# Editing an antibody against a GntR family regulator

An arginine stands in a loop just beyond a short strand, beside a positively charged lysine. It belongs to our target, a DNA-binding GntR family transcriptional regulator from Actinomycetes.

Target sequence: MIKWEPKYRYEEVADDLRERIHSGEFPPRTAIPAIPRIMQQYEVGRNTALHAVAVLAEEGLVVIKRSQGTFVVPPEDRPA

Starting antibody Fv: VH: QITLKESGPTLVKPTQTLTLTCTFSGFSLDDDLDRDSWIRQPPGKALEWLASILIFDVKSYNPSLKSRLTVTKDTSKNQVVLTMTNMDPVDTATYYCARGVNFYFEYWGQGTLVTVSS VL: DIQMTQSPSSLSTSVGDRVTITCRASQDIKYLLAWYQQKPGKAPKLLIYDADTLESGVASRFSGSGSGTDFTFTISSLQPEDVATYFCQQHFSSPYTFGQGTKLEIK

Structure prediction before any mutation:
């Protein structure tokens, strides 16, 4: 029997953003949607959107540039 | 303008647990994705990264020390707390808290010297 | 762990001189290297990140270059207030390791 638990909403948002990055919707070195746009697209609150972005940043998939946005790290520049 | 201040004991005996608190003031709303880190510097030696924490308990630890470290964040108190177990004289160092949005450290506290001796 | 080796360990030079400090990583860290200045009894101050990007408010006489494993920090014209120890730090992968430092003095 496989034990299954539902994902938290921030995990669902992070998973979807990750897939959109891998699919090429957000090319390397370009910005992902800003927090207000993520909130709108996924119908989530600010804390959920922030949490999702924090997960992606910790994985090294995105990098935050103050006042410019959150940018996709090129695959060759990601840690192993 | 942001300021960081470390607080906690300055003298600890071997085997005891160290608890250090970093208190933040002067932050802005644009700081929501700031990473708070603990870094130490033994006298006359290189800096060593210990742990980092983001909002929502997204955290990471130096692998060589992970079993001894716990980092937590209390946003209602503007505090980040480091706990380090089983202290040893080799852990004598100045302990800094620092803040940045990435794994380089833009803002630093003044540091607190922790001496571990029997 | 990625070792960061700085050279030289110390140097003494004159006001107005060009200062060059090198940092070598034991593995490819791309461009993900920072430089810090630390004066005695003070916390480090970030000068440069991403190998060559100046932190806001940092004097333009400071610069960095390099990629991969070999990096260079330069002070174009040494000023008296630049007496300090300088550290490199890789911010590519955990654990985020620091160089042993280069002590800079004015003779």
């Amino acid at each position: 029997m496989i034990k299954w638990e539902p994902k938290y909403r921030y995990e669902e948002v992070a998973d979807d953003l990750r897939e959109r990055i891998h699919s090429g919707e957000f090319p390397p070195r370009t910005a992902i949607p800003a927090i207000p746009r993520i909130m709108q697209q996924y119908e989530v609150g600010r804390n959920t959107a922030l949490h999702a972005v924090a997960v992606l940043a910790e994985e090294g998939l995105v990098v935050i540039k103050r006042s410019q946005g959150t940018f996709v790290v090129p695959p060759e520049d990601r840690p192993a | 303008q942001i300021t960081l201040k470390e607080s906690g004991p300055t003298l600890v005996k071997p085997t005891q647990t160290l608890t250090l608190t970093c208190t933040f003031s002067g932050f802005s709303l644009d700081d929501d994705l700031d990473r708070d880190s603990w870094i130490r510097q033994p006298p006359g030696k290189a800096l060593e990264w210990l742990a980092s924490i983001l909002i929502f308990d997204v955290k990471s630890y130096n692998p060589s020390l992970k079993s001894r470290l716990t980092v937590t964040k209390d946003t209602s108190k503007n505090q980040v707390v480091l706990t380090m177990t089983n202290m040893d004289p080799v852990d004598t160092a100045t302990y800094y808290c620092a803040r940045g949005v990435n794994f380089y450290f833009e803002y630093w506290g003044q540091g607190t010297l922790v001496t571990v001796s029997s | 762990d990625i070792q960061m080796t700085q050279s030289p360990s110390s140097l003494s030079t004159s006001v107005g001189d060009r200062v060059t400090i090198t940092c070598r990583a034991s593995q490819d860290i791309k461009y993900l290297l920072a430089w810090y200045q630390q004066k005695p009894g003070k916390a480090p101050k970030l000068l440069i990140y991403d190998a060559d990007t100046l932190e806001s408010g940092v004097a333009s006489r400071f610069s960095g270059s390099g990629s991969g494993t070999d990096f260079t920090f330069t002070i174009s014209s040494l000023q008296p207030e630049d007496v300090a120890t300088y550290f490199c730090q890789q911010h590519f992968s955990s654990p985020y390791t620091f160089g042993q430092g280069t002590k800079l003095e004015i003779k």

Every structure and outcome here is computed, and none is measured. Binder residues are marked VH or VL and numbered sequentially along each chain, not by an antibody scheme.

## Design 1

If we introduce L to E at VH position 29 and V to L at VH position 101, we see tighter predicted binding. The starting antibody has no reliable pose, but this one settles into place. VH E29 makes a backbone hydrogen bond to target R46, while VH L101 rests against target I64, K65 and R66. Either edit could be responsible, and both carry forward in the current lead.

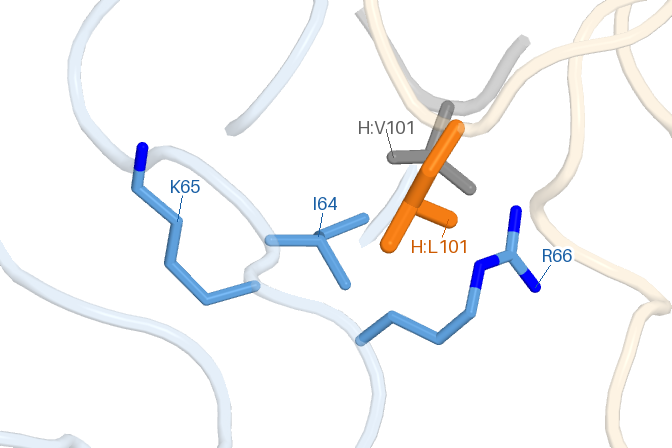
V to L at VH position 101, with the old side chain gray, the new one orange, and target I64, K65 and R66 blue. Only one of the repeated predictions is pictured each time, with dashes for its possible hydrogen bonds; some don't hold up in repeat predictions, and the text doesn't count them.

## Design 2

Following E to L at VH position 29 and L to T at VH position 101, predicted binding is reduced. The pose becomes uncertain again. Threonine, like the original valine, is short and branches near the backbone, so it may lack leucine's reach toward target I64, though the reversal at VH 29 could also matter. The current lead stays.

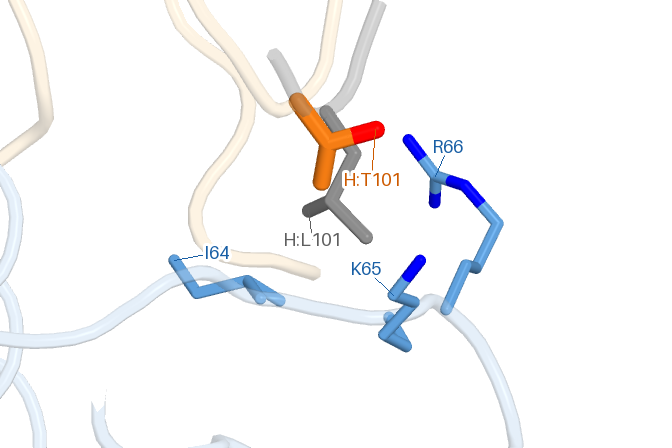
L to T at VH position 101, near target I64, K65 and R66.

## Design 3

The variant with E to W at VH position 29 and D to K at VH position 32 gives a predicted affinity loss. In the current lead, VH D32 forms a salt bridge with target R46 and touches target L50. A lysine there might repel the arginine, and tryptophan adds bulk, but no dependable pose emerges to check either idea. Neither edit is kept.

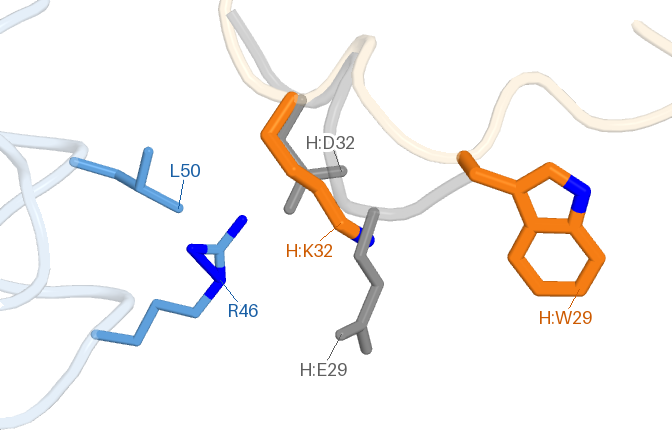
E to W at VH position 29 and D to K at VH position 32, with target R46 and L50.

## Design 4

Combining L to V at VH position 33 with L to H at VH position 54 seems to diminish predicted affinity greatly. In the current lead, VH L33 nestles among target L50, V53, A54 and I64, and VH L54 meets target A54. A shorter side chain and a more polar one probably suit this hydrophobic patch less well. The antibody can no longer be placed reliably, and both edits are dropped.

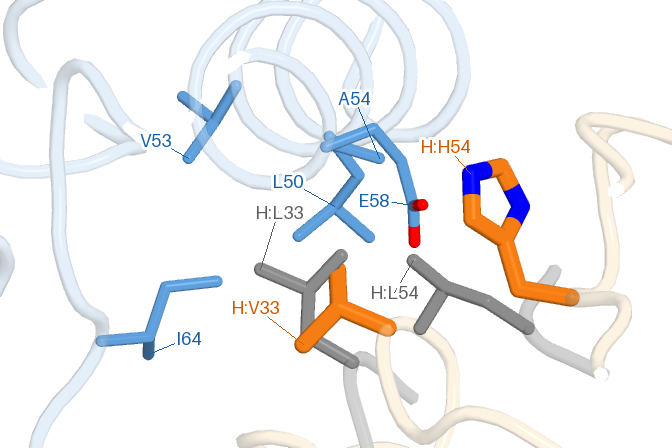
L to V at VH position 33 and L to H at VH position 54, with target L50, V53, A54, E58 and I64.

## Design 5

If we introduce S to K at VH position 60 and K to R at VL position 30, modelled binding tightens. Where serine only grazes target E58, VH K60 forms a salt bridge. VL R30 turns a simple contact with target D77 into another salt bridge and reaches target E76, while VL Y31 gains a hydrogen bond to target D77. Better charge pairing plausibly helps at either site. This becomes the current lead.

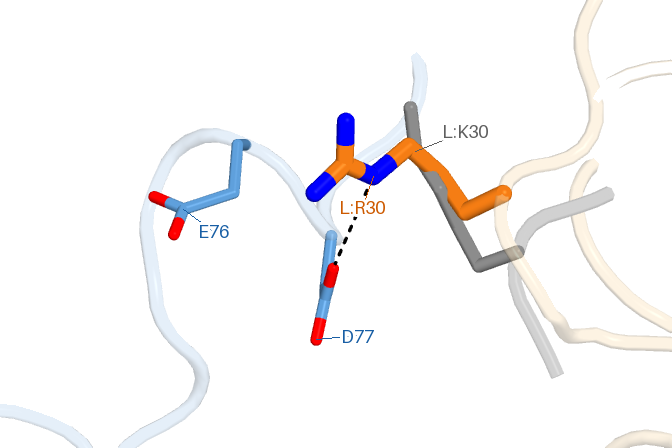
K to R at VL position 30, beside target E76 and D77.

## Design 6

Following L to K at VH position 33 and L to H at VH position 101, predicted binding is sharply reduced. No trustworthy pose remains. Lysine would bring a charge into the hydrophobic patch, and histidine would put a polar ring against target I64, so either could be costly. Both are discarded.

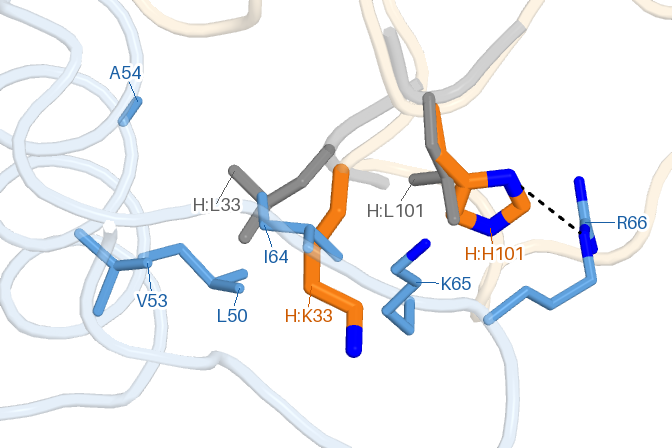
L to K at VH position 33 and L to H at VH position 101, with target L50, V53, A54, I64, K65 and R66.

## Design 7

The variant with V to Y at VH position 58 gives a predicted affinity gain. Valine contacts only target E58, whereas tyrosine spans target H51, A54 and E58 and hydrogen-bonds to the histidine. VH L54 also picks up target E58.

There are costs: VH K60 loses its salt bridge, VH L33 leaves target A54, and VH F56 leaves target N47. The ring's broader coverage of the helix apparently outweighs them, and the edit joins the current lead.

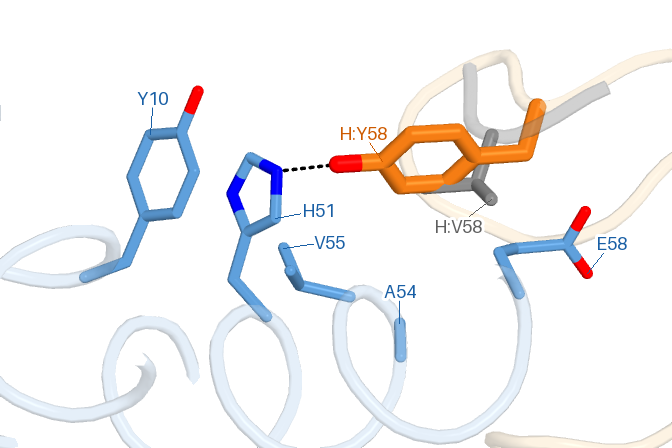
V to Y at VH position 58, with target Y10, H51, A54, V55 and E58.

## Design 8

Pairing L to R at VL position 32 with F to W at VL position 92 seems to enhance predicted affinity. Leucine hardly reaches target D77, but VL R32 hydrogen-bonds to its backbone. VL W92 keeps phenylalanine's contacts with target R78 and P79 and extends its larger ring to target D77. Either may improve the hold on this loop, and both enter the current lead.

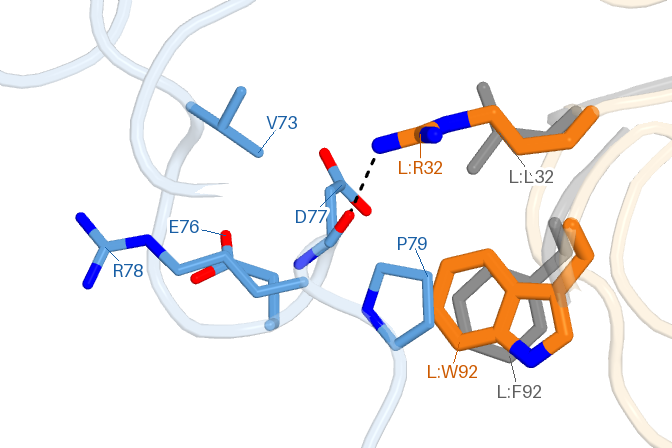
L to R at VL position 32 and F to W at VL position 92, with target V73, E76, D77, R78 and P79.

## Design 9

If we introduce E to Y at VH position 106, we see much looser predicted binding. Tyrosine still touches target R66 but cannot replace glutamate's salt bridge. VH D31 and D34 lose their bridges to that arginine too, and a new one from VL E55 apparently cannot compensate. This suggests that the three VH acids work as a cluster. The current lead keeps glutamate.

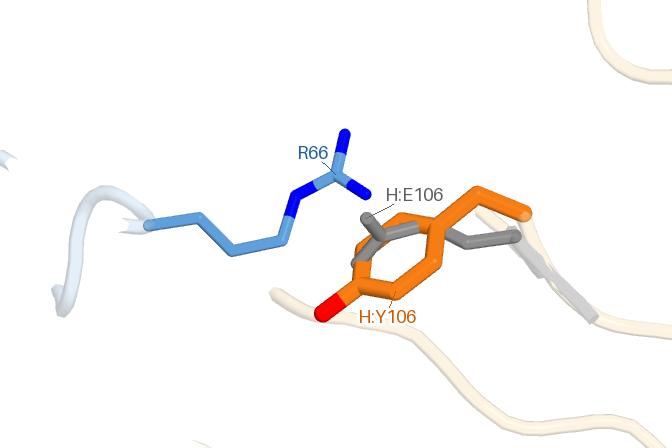
E to Y at VH position 106, beside target R66.

## Design 10

Following F to G at VH position 56 and W to F at VL position 92, computed binding is greatly reduced. Glycine gives up the ring's contacts with target N47, L50 and H51, and VL F92 holds only target P79. VH I55 moves onto target N47 and L50, but VH Y58 loses its hydrogen bond. Both edits shrink a contacting side chain, so their effects cannot be separated. Neither is kept.

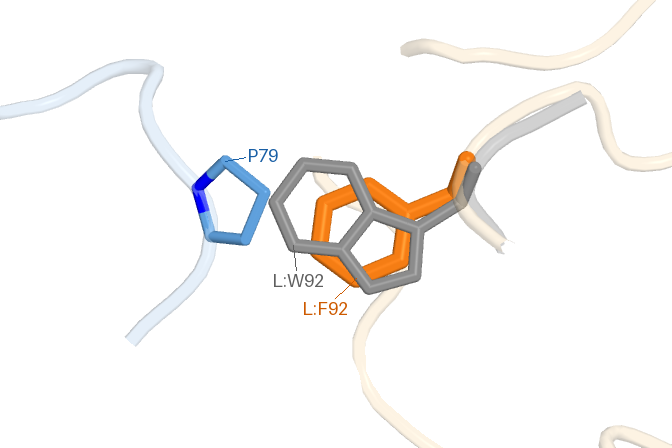
W to F at VL position 92 near target P79, with the old binder laid onto the new pose.

## Design 11

The variant with L to V at VH position 33 alone gives a large predicted affinity loss. Valine retains target I64 but misses target L50 and V53. VH D32 also slips off target L50, and VH Y58 off target A54. Hydrophobicity alone thus appears insufficient: this patch seems to need leucine's length and shape. The current lead is unchanged.

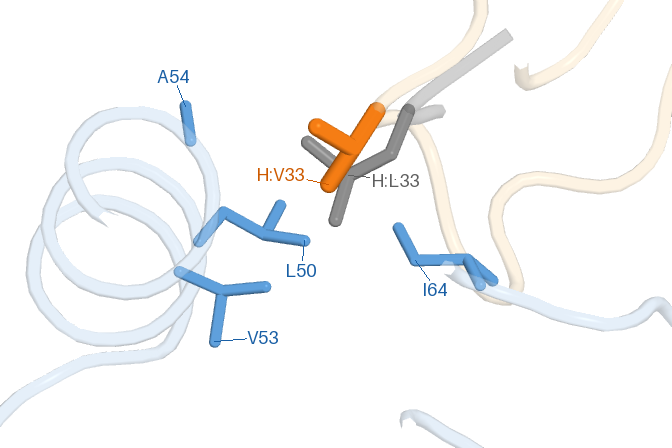
L to V at VH position 33, with target L50, V53, A54 and I64.

## Design 12

Changing F to S at VH position 56 seems to diminish predicted affinity severely. Serine still meets target N47 and L50 but loses target H51, as does the hydrogen bond from VH Y58. New contacts elsewhere, such as VH F103 with target A57, do not make up the difference. The phenyl ring probably both covers the helix and helps position the tyrosine, and it stays in the current lead.

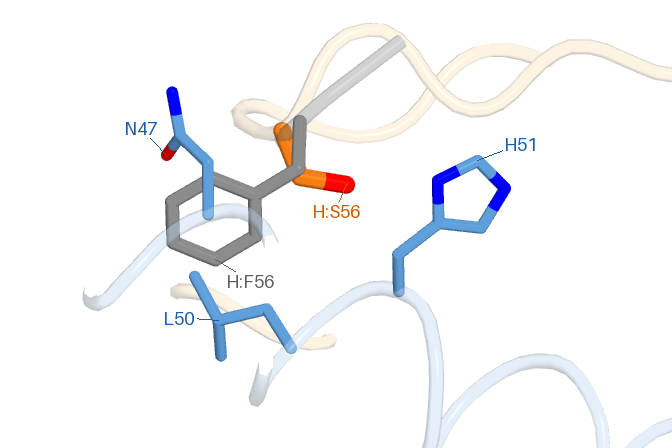
F to S at VH position 56 near target N47, L50 and H51, with the old binder laid onto the new pose.

## Design 13

If we introduce D to K at VH position 34, modelled binding becomes far looser. A salt bridge to target R66 gives way to two positive charges close together, and VL D50 loses its bridge to target K65. Repulsion is a likely cause, and the edit is dropped.

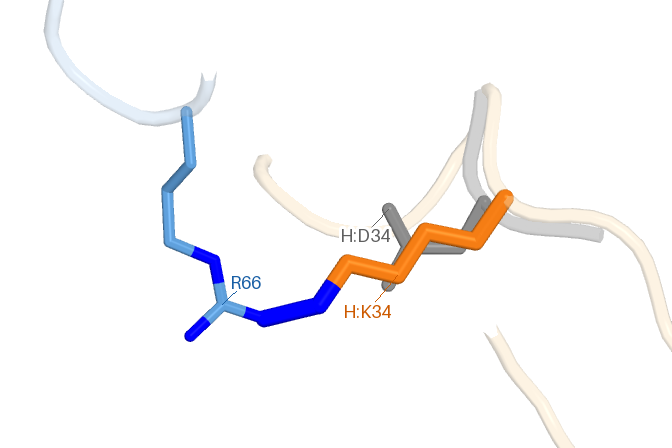
D to K at VH position 34, beside target R66.

## Design 14

Following D to P at VH position 34, predicted binding is reduced. Proline makes no lasting target contact, and VH N102 loses its hydrogen bond to the backbone of target I64. The setback is smaller than with lysine, suggesting that removing the charge costs less than reversing it, although proline may also distort the loop. Aspartate stays.

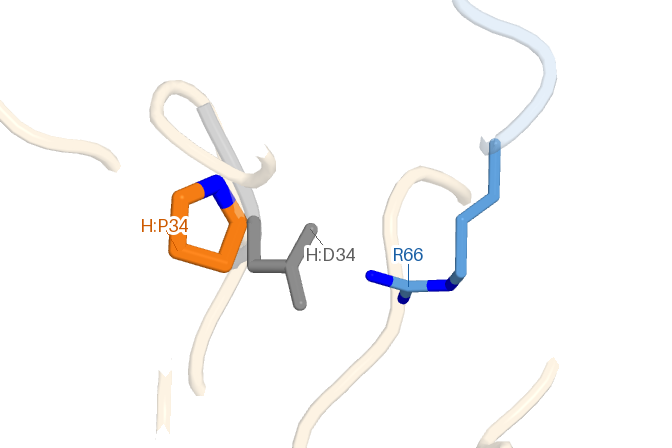
D to P at VH position 34, near target R66.

## Design 15

The variant with L to D at VH position 33 and E to T at VH position 106 gives a large predicted affinity loss. It has no convincing pose. Aspartate would face the hydrophobic patch, while threonine cannot form a salt bridge with target R66. Either could explain the result, and neither is kept.

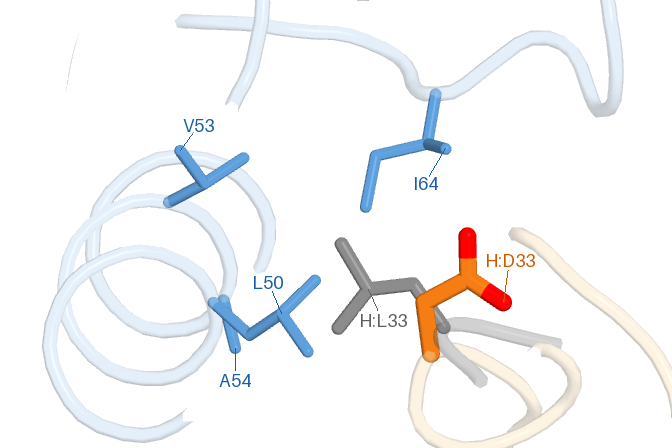
L to D at VH position 33, with target L50, V53, A54 and I64.

## What the predictions favor

Design 8 is the best overall, with a confidently modelled interface and far better predicted binding than the start. It carries VH E29, Y58, K60 and L101 with VL R30, R32 and W92.

Final sequence: VH: QITLKESGPTLVKPTQTLTLTCTFSGFSEDDDLDRDSWIRQPPGKALEWLASILIFDYKKYNPSLKSRLTVTKDTSKNQVVLTMTNMDPVDTATYYCARGLNFYFEYWGQGTLVTVSS VL: DIQMTQSPSSLSTSVGDRVTITCRASQDIRYRLAWYQQKPGKAPKLLIYDADTLESGVASRFSGSGSGTDFTFTISSLQPEDVATYFCQQHWSSPYTFGQGTKLEIK

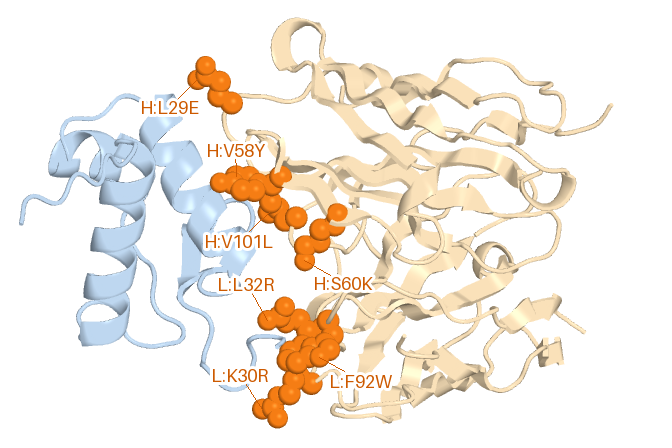
The final complex, with the target pale blue, the binder pale orange, and side chains that differ from the start as orange spheres.

The predictions favor acids around the target's basic residues: VH D31, D34 and E106 at target R66, VH E29 and D32 at target R46, and VL D50 at target K65. They favor leucine at VH 33 for target L50, V53 and I64, and aromatic VH F56 and Y58 around target H51.

With support only from paired edits, they also favor VH L101 against target I64, and VL R30, R32 and W92 along the target loop from E76 to P79. The value of VH K60 is unclear, since its salt bridge does not persist.

By these predictions, the things to avoid are removing or reversing negative charge near target R66, shortening or charging VH 33, and replacing the ring at VH 56 with a small residue.